# Designing a minibinder for a bacterial 3'-5' exonuclease

This site on a bacterial 3'-5' exonuclease poses a problem of mixed chemistry. Hydrophobic side chains lie among acidic and basic ones, mostly on loops, so a binder must cover the greasy spots without stranding the polar groups beside them.

Target sequence: MTHPMLRIQPVSDDLYEVSDLEIRAFSSLRIWVYDLEATGLDTTRERVTQIAGLPIEGGKILEEEAFVQLVHPGEGVEISKEVEELTGITLEKLKDAPPFPDAWRDCQAAARGSAFWIGQSVFEFDIPLLETELARHGLPTTLPATLDSVVLATALLGEPEGRWSTSALIQRFQVNIEGLRRHDALDDVKILARILLPMMQIIREDHDDRVFLPPDRPLSIKRHPPVKA

Starting minibinder: MFIFPQSATDGSDAYIVFLKDDDTFEQAVAEISERTGKTYTLAGNDDYEVIIEPSGLNYDIGDDYEPFLIIVKKRPRR

The predicted pose of the binder on its target:
Amino acid sequence: MTHPMLRIQPVSDDLYEVSDLEIRAFSSLRIWVYDLEATGLDTTRERVTQIAGLPIEGGKILEEEAFVQLVHPGEGVEISKEVEELTGITLEKLKDAPPFPDAWRDCQAAARGSAFWIGQSVFEFDIPLLETELARHGLPTTLPATLDSVVLATALLGEPEGRWSTSALIQRFQVNIEGLRRHDALDDVKILARILLPMMQIIREDHDDRVFLPPDRPLSIKRHPPVKA
Amino acid sequence: MFIFPQSATDGSDAYIVFLKDDDTFEQAVAEISERTGKTYTLAGNDDYEVIIEPSGLNYDIGDDYEPFLIIVKKRPRR
Repeated sequence: MTHPMLRIQPVSDDLYEVSDLEIRAFSSLRIWVYDLEATGLDTTRERVTQIAGLPIEGGKILEEEAFVQLVHPGEGVEISKEVEELTGITLEKLKDAPPFPDAWRDCQAAARGSAFWIGQSVFEFDIPLLETELARHGLPTTLPATLDSVVLATALLGEPEGRWSTSALIQRFQVNIEGLRRHDALDDVKILARILLPMMQIIREDHDDRVFLPPDRPLSIKRHPPVKA
Repeated sequence: MFIFPQSATDGSDAYIVFLKDDDTFEQAVAEISERTGKTYTLAGNDDYEVIIEPSGLNYDIGDDYEPFLIIVKKRPRR
């Protein structure tokens, strides 16, 4: 378990529960917004190819403090046409990139001072992917305190008709993404940060600047189950 | 369409596929076969069956795409 911030418990093939979360004075915090690109969707085998993040502090997006780094995925790792098409990342772009340990260290340094990290669908994807990368490189698998924006959106807005995807949140808050590219790690971070501002306004105005999920009333989140053939 | 290999707990070949518009499962299985050098068909045969399920994956690839899980499951030997 790498989540000291809250309790996460799988309850069925397509559902997990979140509880035991309390964040006070939410709008005053420094929060690291992050995203990863990878060679695919399987967190047990794929490699990180880009890390990006930026802070929100005092309710403001601090783009001048953004971090973005391409990551060399290791010798012999190939990039599929799907990944190239979606992310624009090719082996040629990665050839001189640092390996994961260096990029991870620099990301943590850039995030220093943040109360917690936040990312989209990170409980399902980014965190398991990072744990696999850390183990692969013989590094400590302890991750920073992290919240998932899907959890936050569900807590504030309730369950969506489908899922709180990035596209759903863009639509819900009418976020302007002109000039930003989906599946570019830094641009996805900027998009998520822009989504977070109206959510932080809801927290401030409707919830006394507090996010609270008590231990005895868990919040249910839909998930993609591990493939069990 | 987009196709991503997935690990299955029982060692089956598994894929998450994102389909749009007129994409078909036959086309998806044919594409998987081409990329892997295998000769899978949607109908399967005595050696394997193809199982298709809707995917609950929370990865947002685009409004027009719907995700599915395609599993090529080896049949037990007799």

All structures and effects on binding here come from computation, not experiment. Each candidate is compared with the baseline, the best design so far. Mutations are always in the binder, and the residues they contact belong to the target.

## The binder's first strand and loops

What happens when proline 5, which grazes the target's Asp42, Arg45 and Glu46, goes to glutamate, and leucine 69, resting on Val227, goes to lysine? Predicted affinity falls. Binder Glu5 forms a salt bridge with Arg45 and Lys69 still meets Val227, but binder Ile3 loses its backbone hydrogen bond to Glu82. The new charge pair apparently cannot cover the costs.

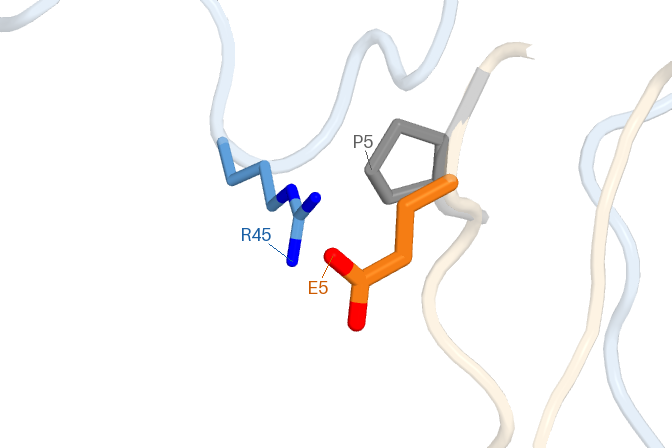
Proline 5 to glutamate beside Arg45, with the old side chain gray, the new one orange and target residues blue. These views use one predicted model apiece and draw its polar contacts as dashes; the discussion ignores those that don't recur across predictions.

How do proline 5 to asparagine and glutamine 6 to leucine fare, given that the glutamine only brushes the target's Leu41, Asp42 and Val227? This is a far poorer predicted binder, with no reliable docking arrangement. Such light contacts explain little, though losing proline may loosen the backbone.

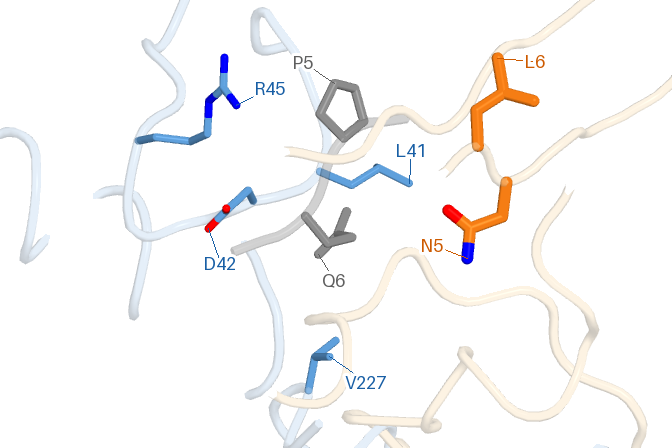
Glutamine 6 to leucine and proline 5 to asparagine, overlaid on the baseline's pose near target Leu41, Asp42, Arg45 and Val227.

Isoleucine 16 lies against the target's His224, while tyrosine 59 packs on Leu41 and His183 and hydrogen-bonds to the latter. What if they become alanine and leucine, respectively? Computed binding is about the same, and the baseline stays. Binder Ala16 gives up His224, while Leu59 covers Leu41 and Leu86 and bonds to His183 through its backbone. Gains and losses may cancel.

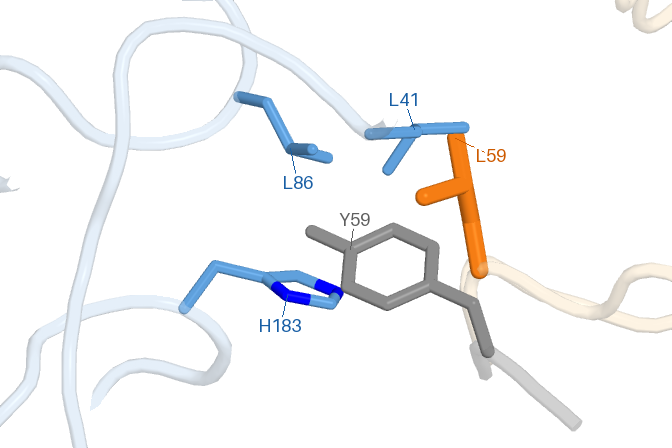
Tyrosine 59 to leucine among target Leu41, Leu86 and His183.

Serine 7 hydrogen-bonds to the target's Asp42 and Thr44, and serine 12 just reaches Ala229. What does changing both to aspartate do? The modelled interaction gets much weaker, and the binder cannot be placed with confidence. A likely cause is that binder Asp7 puts a negative charge beside Asp42 where a hydroxyl donor was.

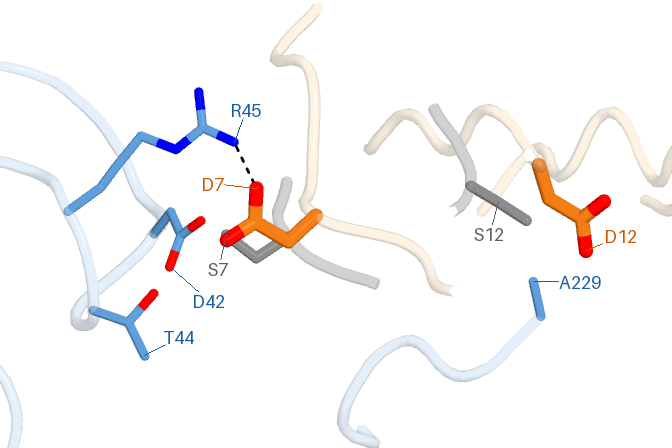
Serine 7 and serine 12 to aspartate, with target Asp42, Thr44, Arg45 and Ala229.

What follows from alanine 8 to glycine, at a contact with target Val227, together with tyrosine 59 to histidine, against Leu41 and His183? Computed binding goes down. Binder Gly8 makes no lasting contact, His59 has only a backbone bond to Ser121, and Asp10 leaves Ala229. Leucine at 59 kept Leu41 covered and histidine does not, which suggests that hydrophobic surface matters here.

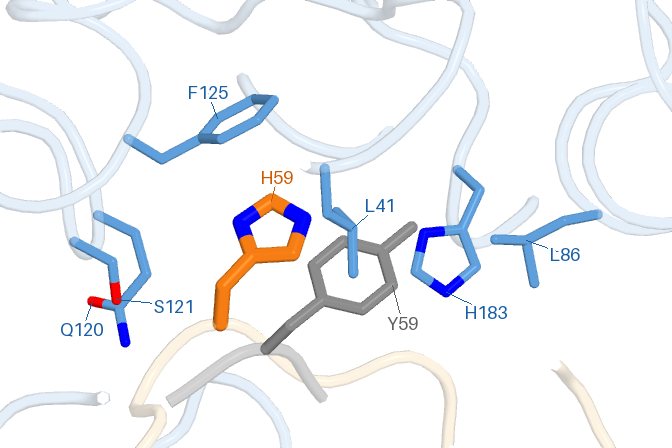
Tyrosine 59 to histidine, with target residues including Leu41, Ser121 and His183.

What about glutamine 6 to leucine, at its faint contact with the target, paired with leucine 57 to phenylalanine, against target His224? Predicted affinity falls sharply, leaving no dependable pose. The ring may be too bulky, but binder Leu6 has now appeared in two such candidates and is also suspect.

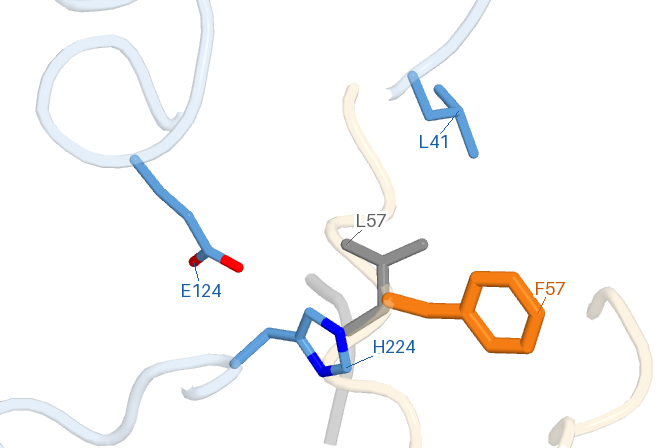
Leucine 57 to phenylalanine, overlaid on the baseline's pose near target Leu41, Glu124 and His224.

Alanine 8 touches the target's Val227, and isoleucine 61 packs on Leu86. How does the design respond to valine at 8 and asparagine at 61? It is a much poorer predicted binder, and its placement is uncertain. An amide is a poor partner for leucine, although a branched residue at 8 could also strain the loop.

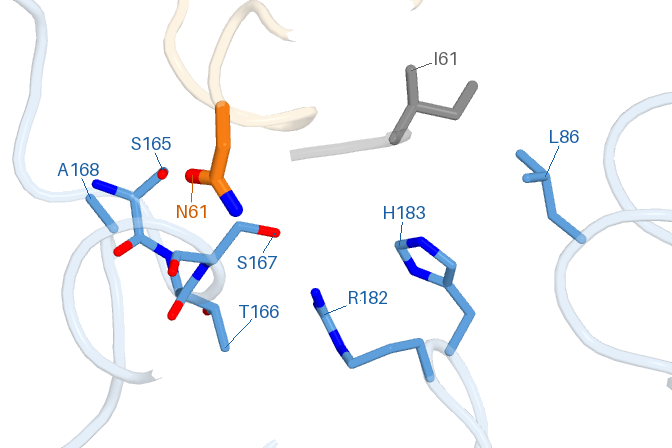
Isoleucine 61 to asparagine, overlaid on the baseline's pose near target Leu86, Arg182 and His183.

Phenylalanine 4 sits against the target's Leu41, Glu82 and Leu86. What comes of changing it to tyrosine, along with the peripheral serine 12 to asparagine? Computed binding goes down steeply, and no convincing complex emerges. The added hydroxyl may lack room or a partner between the leucines, though the mutation at 12 could contribute.

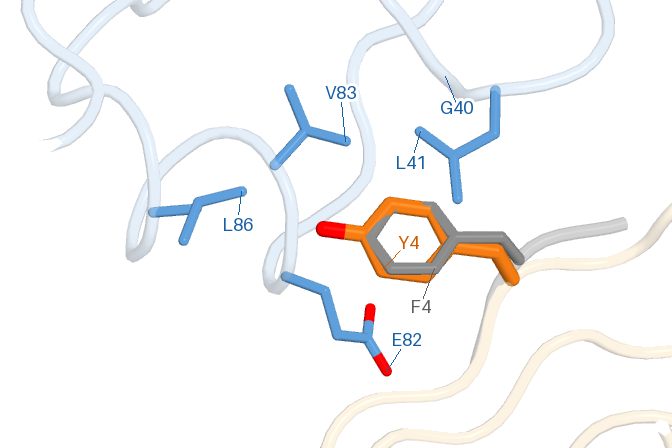
Phenylalanine 4 to tyrosine, with target Leu41, Glu82, Val83 and Leu86.

## Around the target's C-terminal tail

Threonine 9 hydrogen-bonds to the backbone of target Val227, and leucine 57 leans on His224. What results from threonine 9 to aspartate with leucine 57 to isoleucine? The modelled interaction gets much stronger, and this candidate becomes the baseline. Binder Asp9 keeps the backbone pairing with Val227, packs on Lys228 and bonds to Ala229's backbone. Ile57 reaches Leu41 as well as His224, and neighbouring Asn58 gains a bond to Trp164's backbone. An acid plausibly suits the nearby lysine, and isoleucine adds hydrophobic coverage, but their shares cannot be separated.

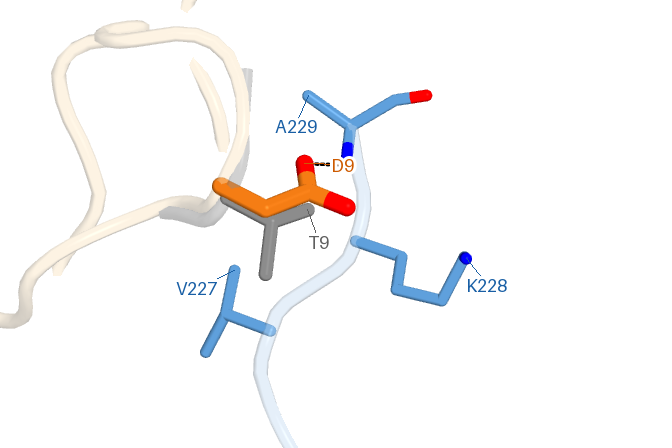
Threonine 9 to aspartate beside target Val227, Lys228 and Ala229.

With isoleucine 57 spanning target Leu41 and His224, and leucine 69 on Val227, what if the first becomes threonine and the second phenylalanine? Predicted affinity falls. Binder Phe69 adds a contact with His224, but Thr57 loses Leu41, and Asp9 gives up its Val227 pairing and Lys228 contact. The ring may displace the tail, while threonine offers less hydrophobic surface.

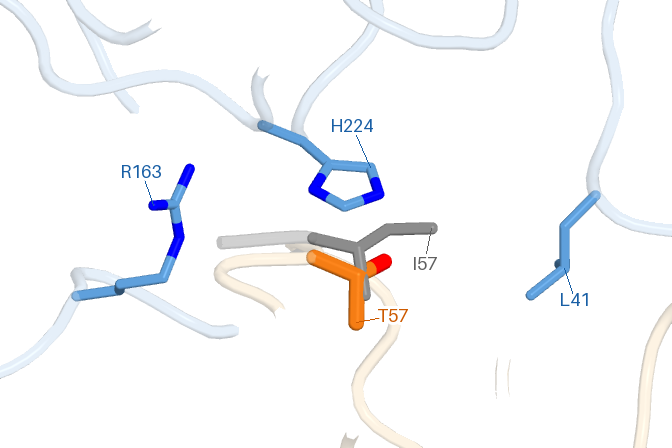
Isoleucine 57 to threonine near target Leu41, Arg163 and His224.

In this baseline, glutamine 6 packs on target Asp42 and bonds to its backbone, while serine 7 bonds to Asp42 and Thr44. How do glutamine 6 to methionine and serine 7 to threonine perform? Computed binding goes up, and both are carried forward. Binder Met6 touches Leu41, Asp42 and Val227, and Thr7 holds Asp42 while releasing Thr44. Methionine's flexible, unbranched chain may fit between the hydrophobic spots in a way leucine's does not.

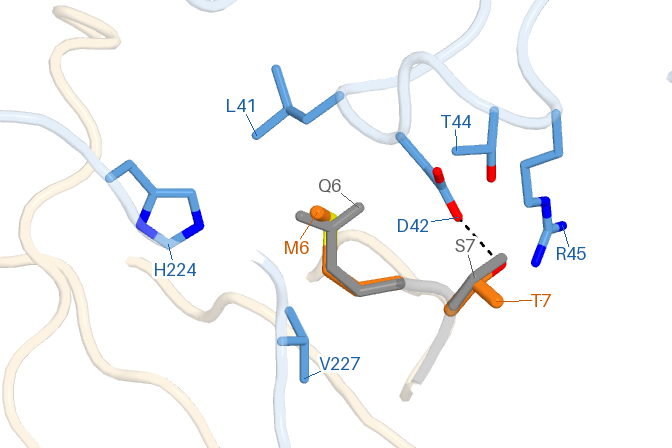
Serine 7 to threonine and glutamine 6 to methionine, with target residues including Leu41, Asp42, Thr44 and Val227.

What is the effect of alanine 8 to methionine and aspartate 10 to glutamate, where the alanine now only skims the target's tail and the aspartate rests on Ala229? The result is a poorer predicted binder. Binder Met8 gains Val227, but Glu10 finds no stable partner and Asp9 loses its hold on Val227, Lys228 and Ala229. Longer side chains probably push this loop out of alignment.

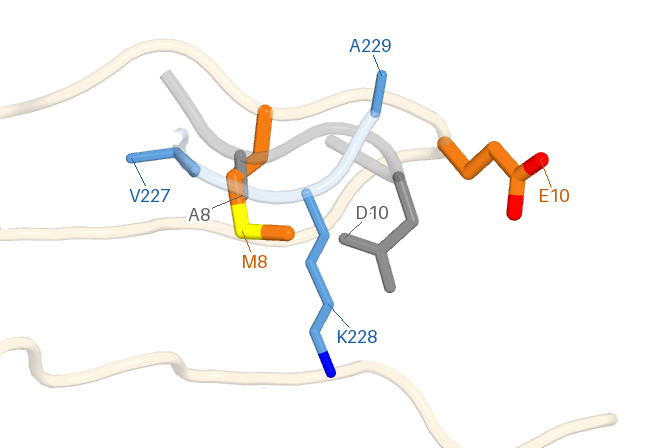
Alanine 8 to methionine and aspartate 10 to glutamate along target Val227, Lys228 and Ala229.

## The target's helix and neighbouring loops

Phenylalanine 4 contacts target Leu41 and Glu82, and isoleucine 71 contacts Val227 and Ala229. What if both become valine? Predicted affinity falls a long way, with no trustworthy pose. Shortening both side chains likely leaves gaps at two hydrophobic patches.

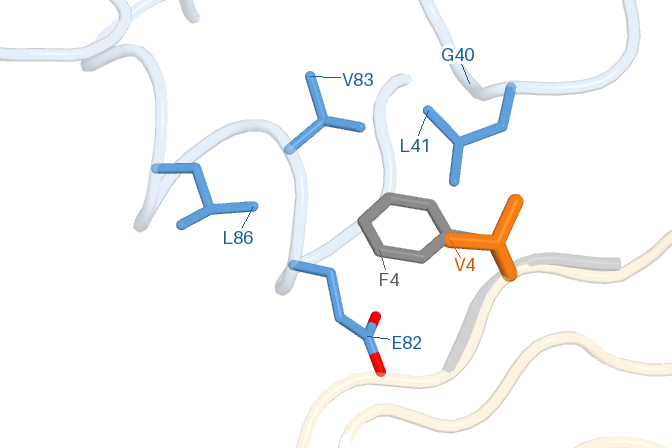
Phenylalanine 4 to valine, overlaid on the baseline's pose near target Leu41, Glu82, Val83 and Leu86.

Isoleucine 3 bonds through its backbone to target Glu82, and isoleucine 61 meets Leu86. What do isoleucine 3 to leucine and isoleucine 61 to valine bring? The modelled interaction gets stronger, making this the new baseline. Both contacts persist, and binder Asp60 stops packing on Ser165, so the contacts do not explain the gain. Unlike asparagine, valine keeps position 61 nonpolar.

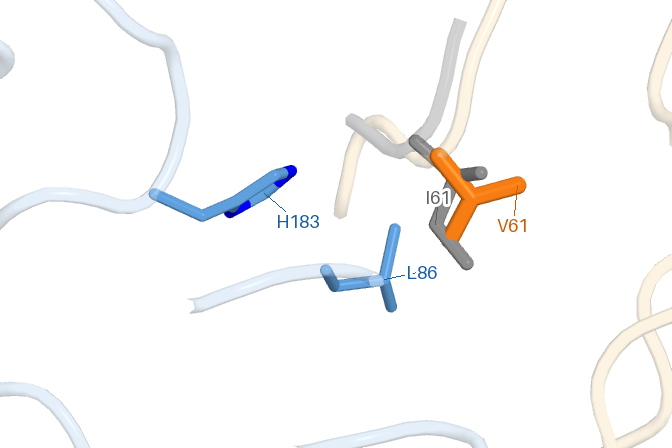
Isoleucine 61 to valine beside target Leu86 and His183.

Phenylalanine 2 covers the target's Glu82, Glu85 and Leu86, while arginine 35 forms a salt bridge with Glu82 but lies near the like-charged Lys81. How do phenylalanine 2 to serine and arginine 35 to asparagine compare? Computed binding goes down. Binder Ser2 hardly reaches Glu82, Asn35 has no steady partner, and Leu3 and Phe4 lose Glu82 too. Relief from repulsion seems not to repay the loosened grip on this helix.

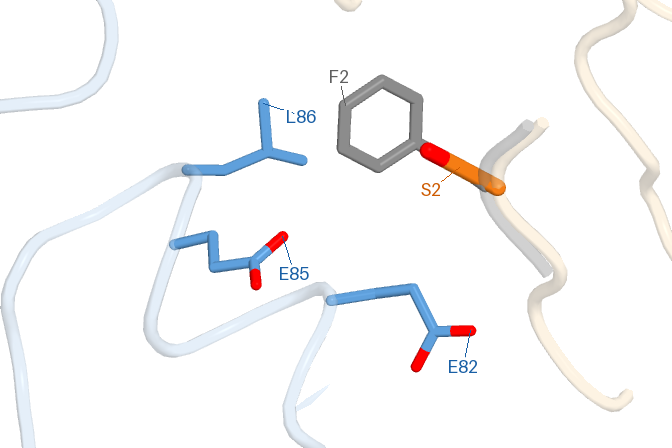
Phenylalanine 2 to serine against target Glu82, Glu85 and Leu86.

What happens with isoleucine 57 to arginine, between target Leu41 and His224, plus lysine 73 to arginine, where the lysine packs on Ala229 and bonds to its backbone? The modelled interaction gets weaker. Binder Arg73 preserves those contacts. Arg57 gains a backbone bond to His224 but abandons Leu41, and Asn58 loses Trp164. As with threonine, uncovering Leu41 is a plausible cost.

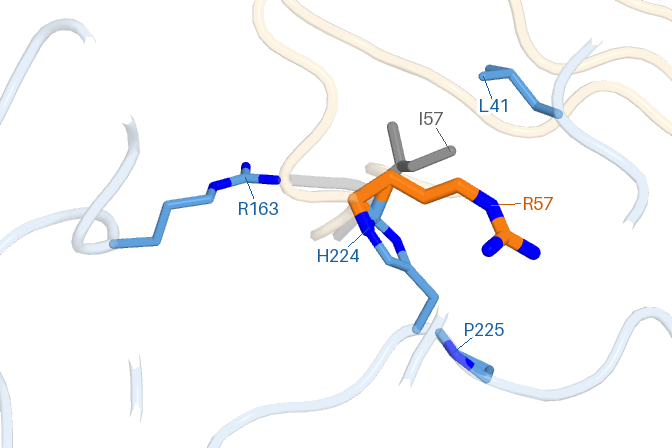
Isoleucine 57 to arginine near target Leu41, Arg163, His224 and Pro225.

And how does phenylalanine 2 to methionine, on the target's helix, fare alongside arginine 35 to serine, at the salt bridge with Glu82? Predicted affinity falls. Binder Met2 keeps Glu82 and Leu86 but misses Glu85, and Ser35 makes no lasting contact. Both candidates mutated here remove the ring and the salt bridge together, so either loss could be responsible.

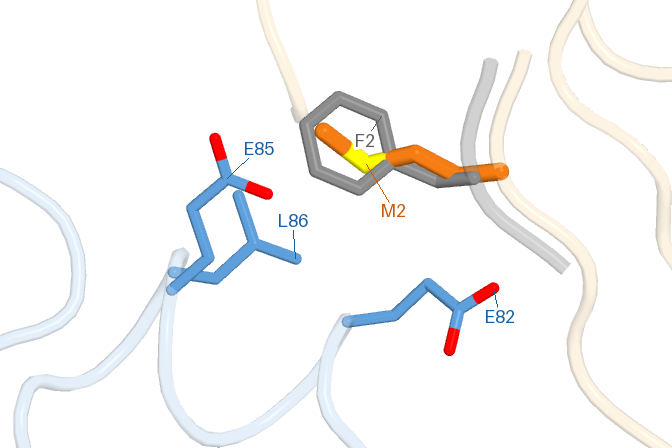
Phenylalanine 2 to methionine against target Glu82, Glu85 and Leu86.

## The whole interface

The best design carries Leu3, Met6, Thr7, Asp9, Ile57 and Val61. It is a far better predicted binder than the start, with a confidently modelled interface.

Final sequence: MFLFPMTADDGSDAYIVFLKDDDTFEQAVAEISERTGKTYTLAGNDDYEVIIEPSGINYDVGDDYEPFLIIVKKRPRR

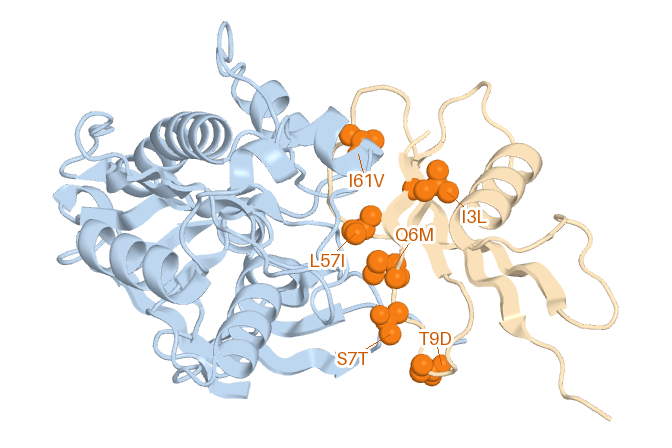
The final complex, with the target pale blue, the binder pale orange and side chains that differ from the start as orange spheres.

The predictions favor hydrophobic cover for target Leu41, supplied by binder Phe4, Met6, Phe18, Ile57 and Tyr59. They also favor phenylalanines at binder positions 2 and 4 and a small nonpolar residue at 61 around target Leu86, with aliphatic residues at 69 and 71 against Val227.

Around these patches, the favored binder offers a hydroxyl at 7 to target Asp42, short acids at 9 and 10 beside Lys228 and Ala229, and Arg35 to Glu82. Binder Asn58 and Asp60, never mutated, add polar contacts, including the aspartate's salt bridge with target Arg182.

Because mutations came in pairs, the cautions are inferences. The predictions argue against an acid facing target Asp42, polar residues at binder positions 57 and 61, leucine at 6, tyrosine or valine at 4, and extra bulk in the loop that meets the target's tail.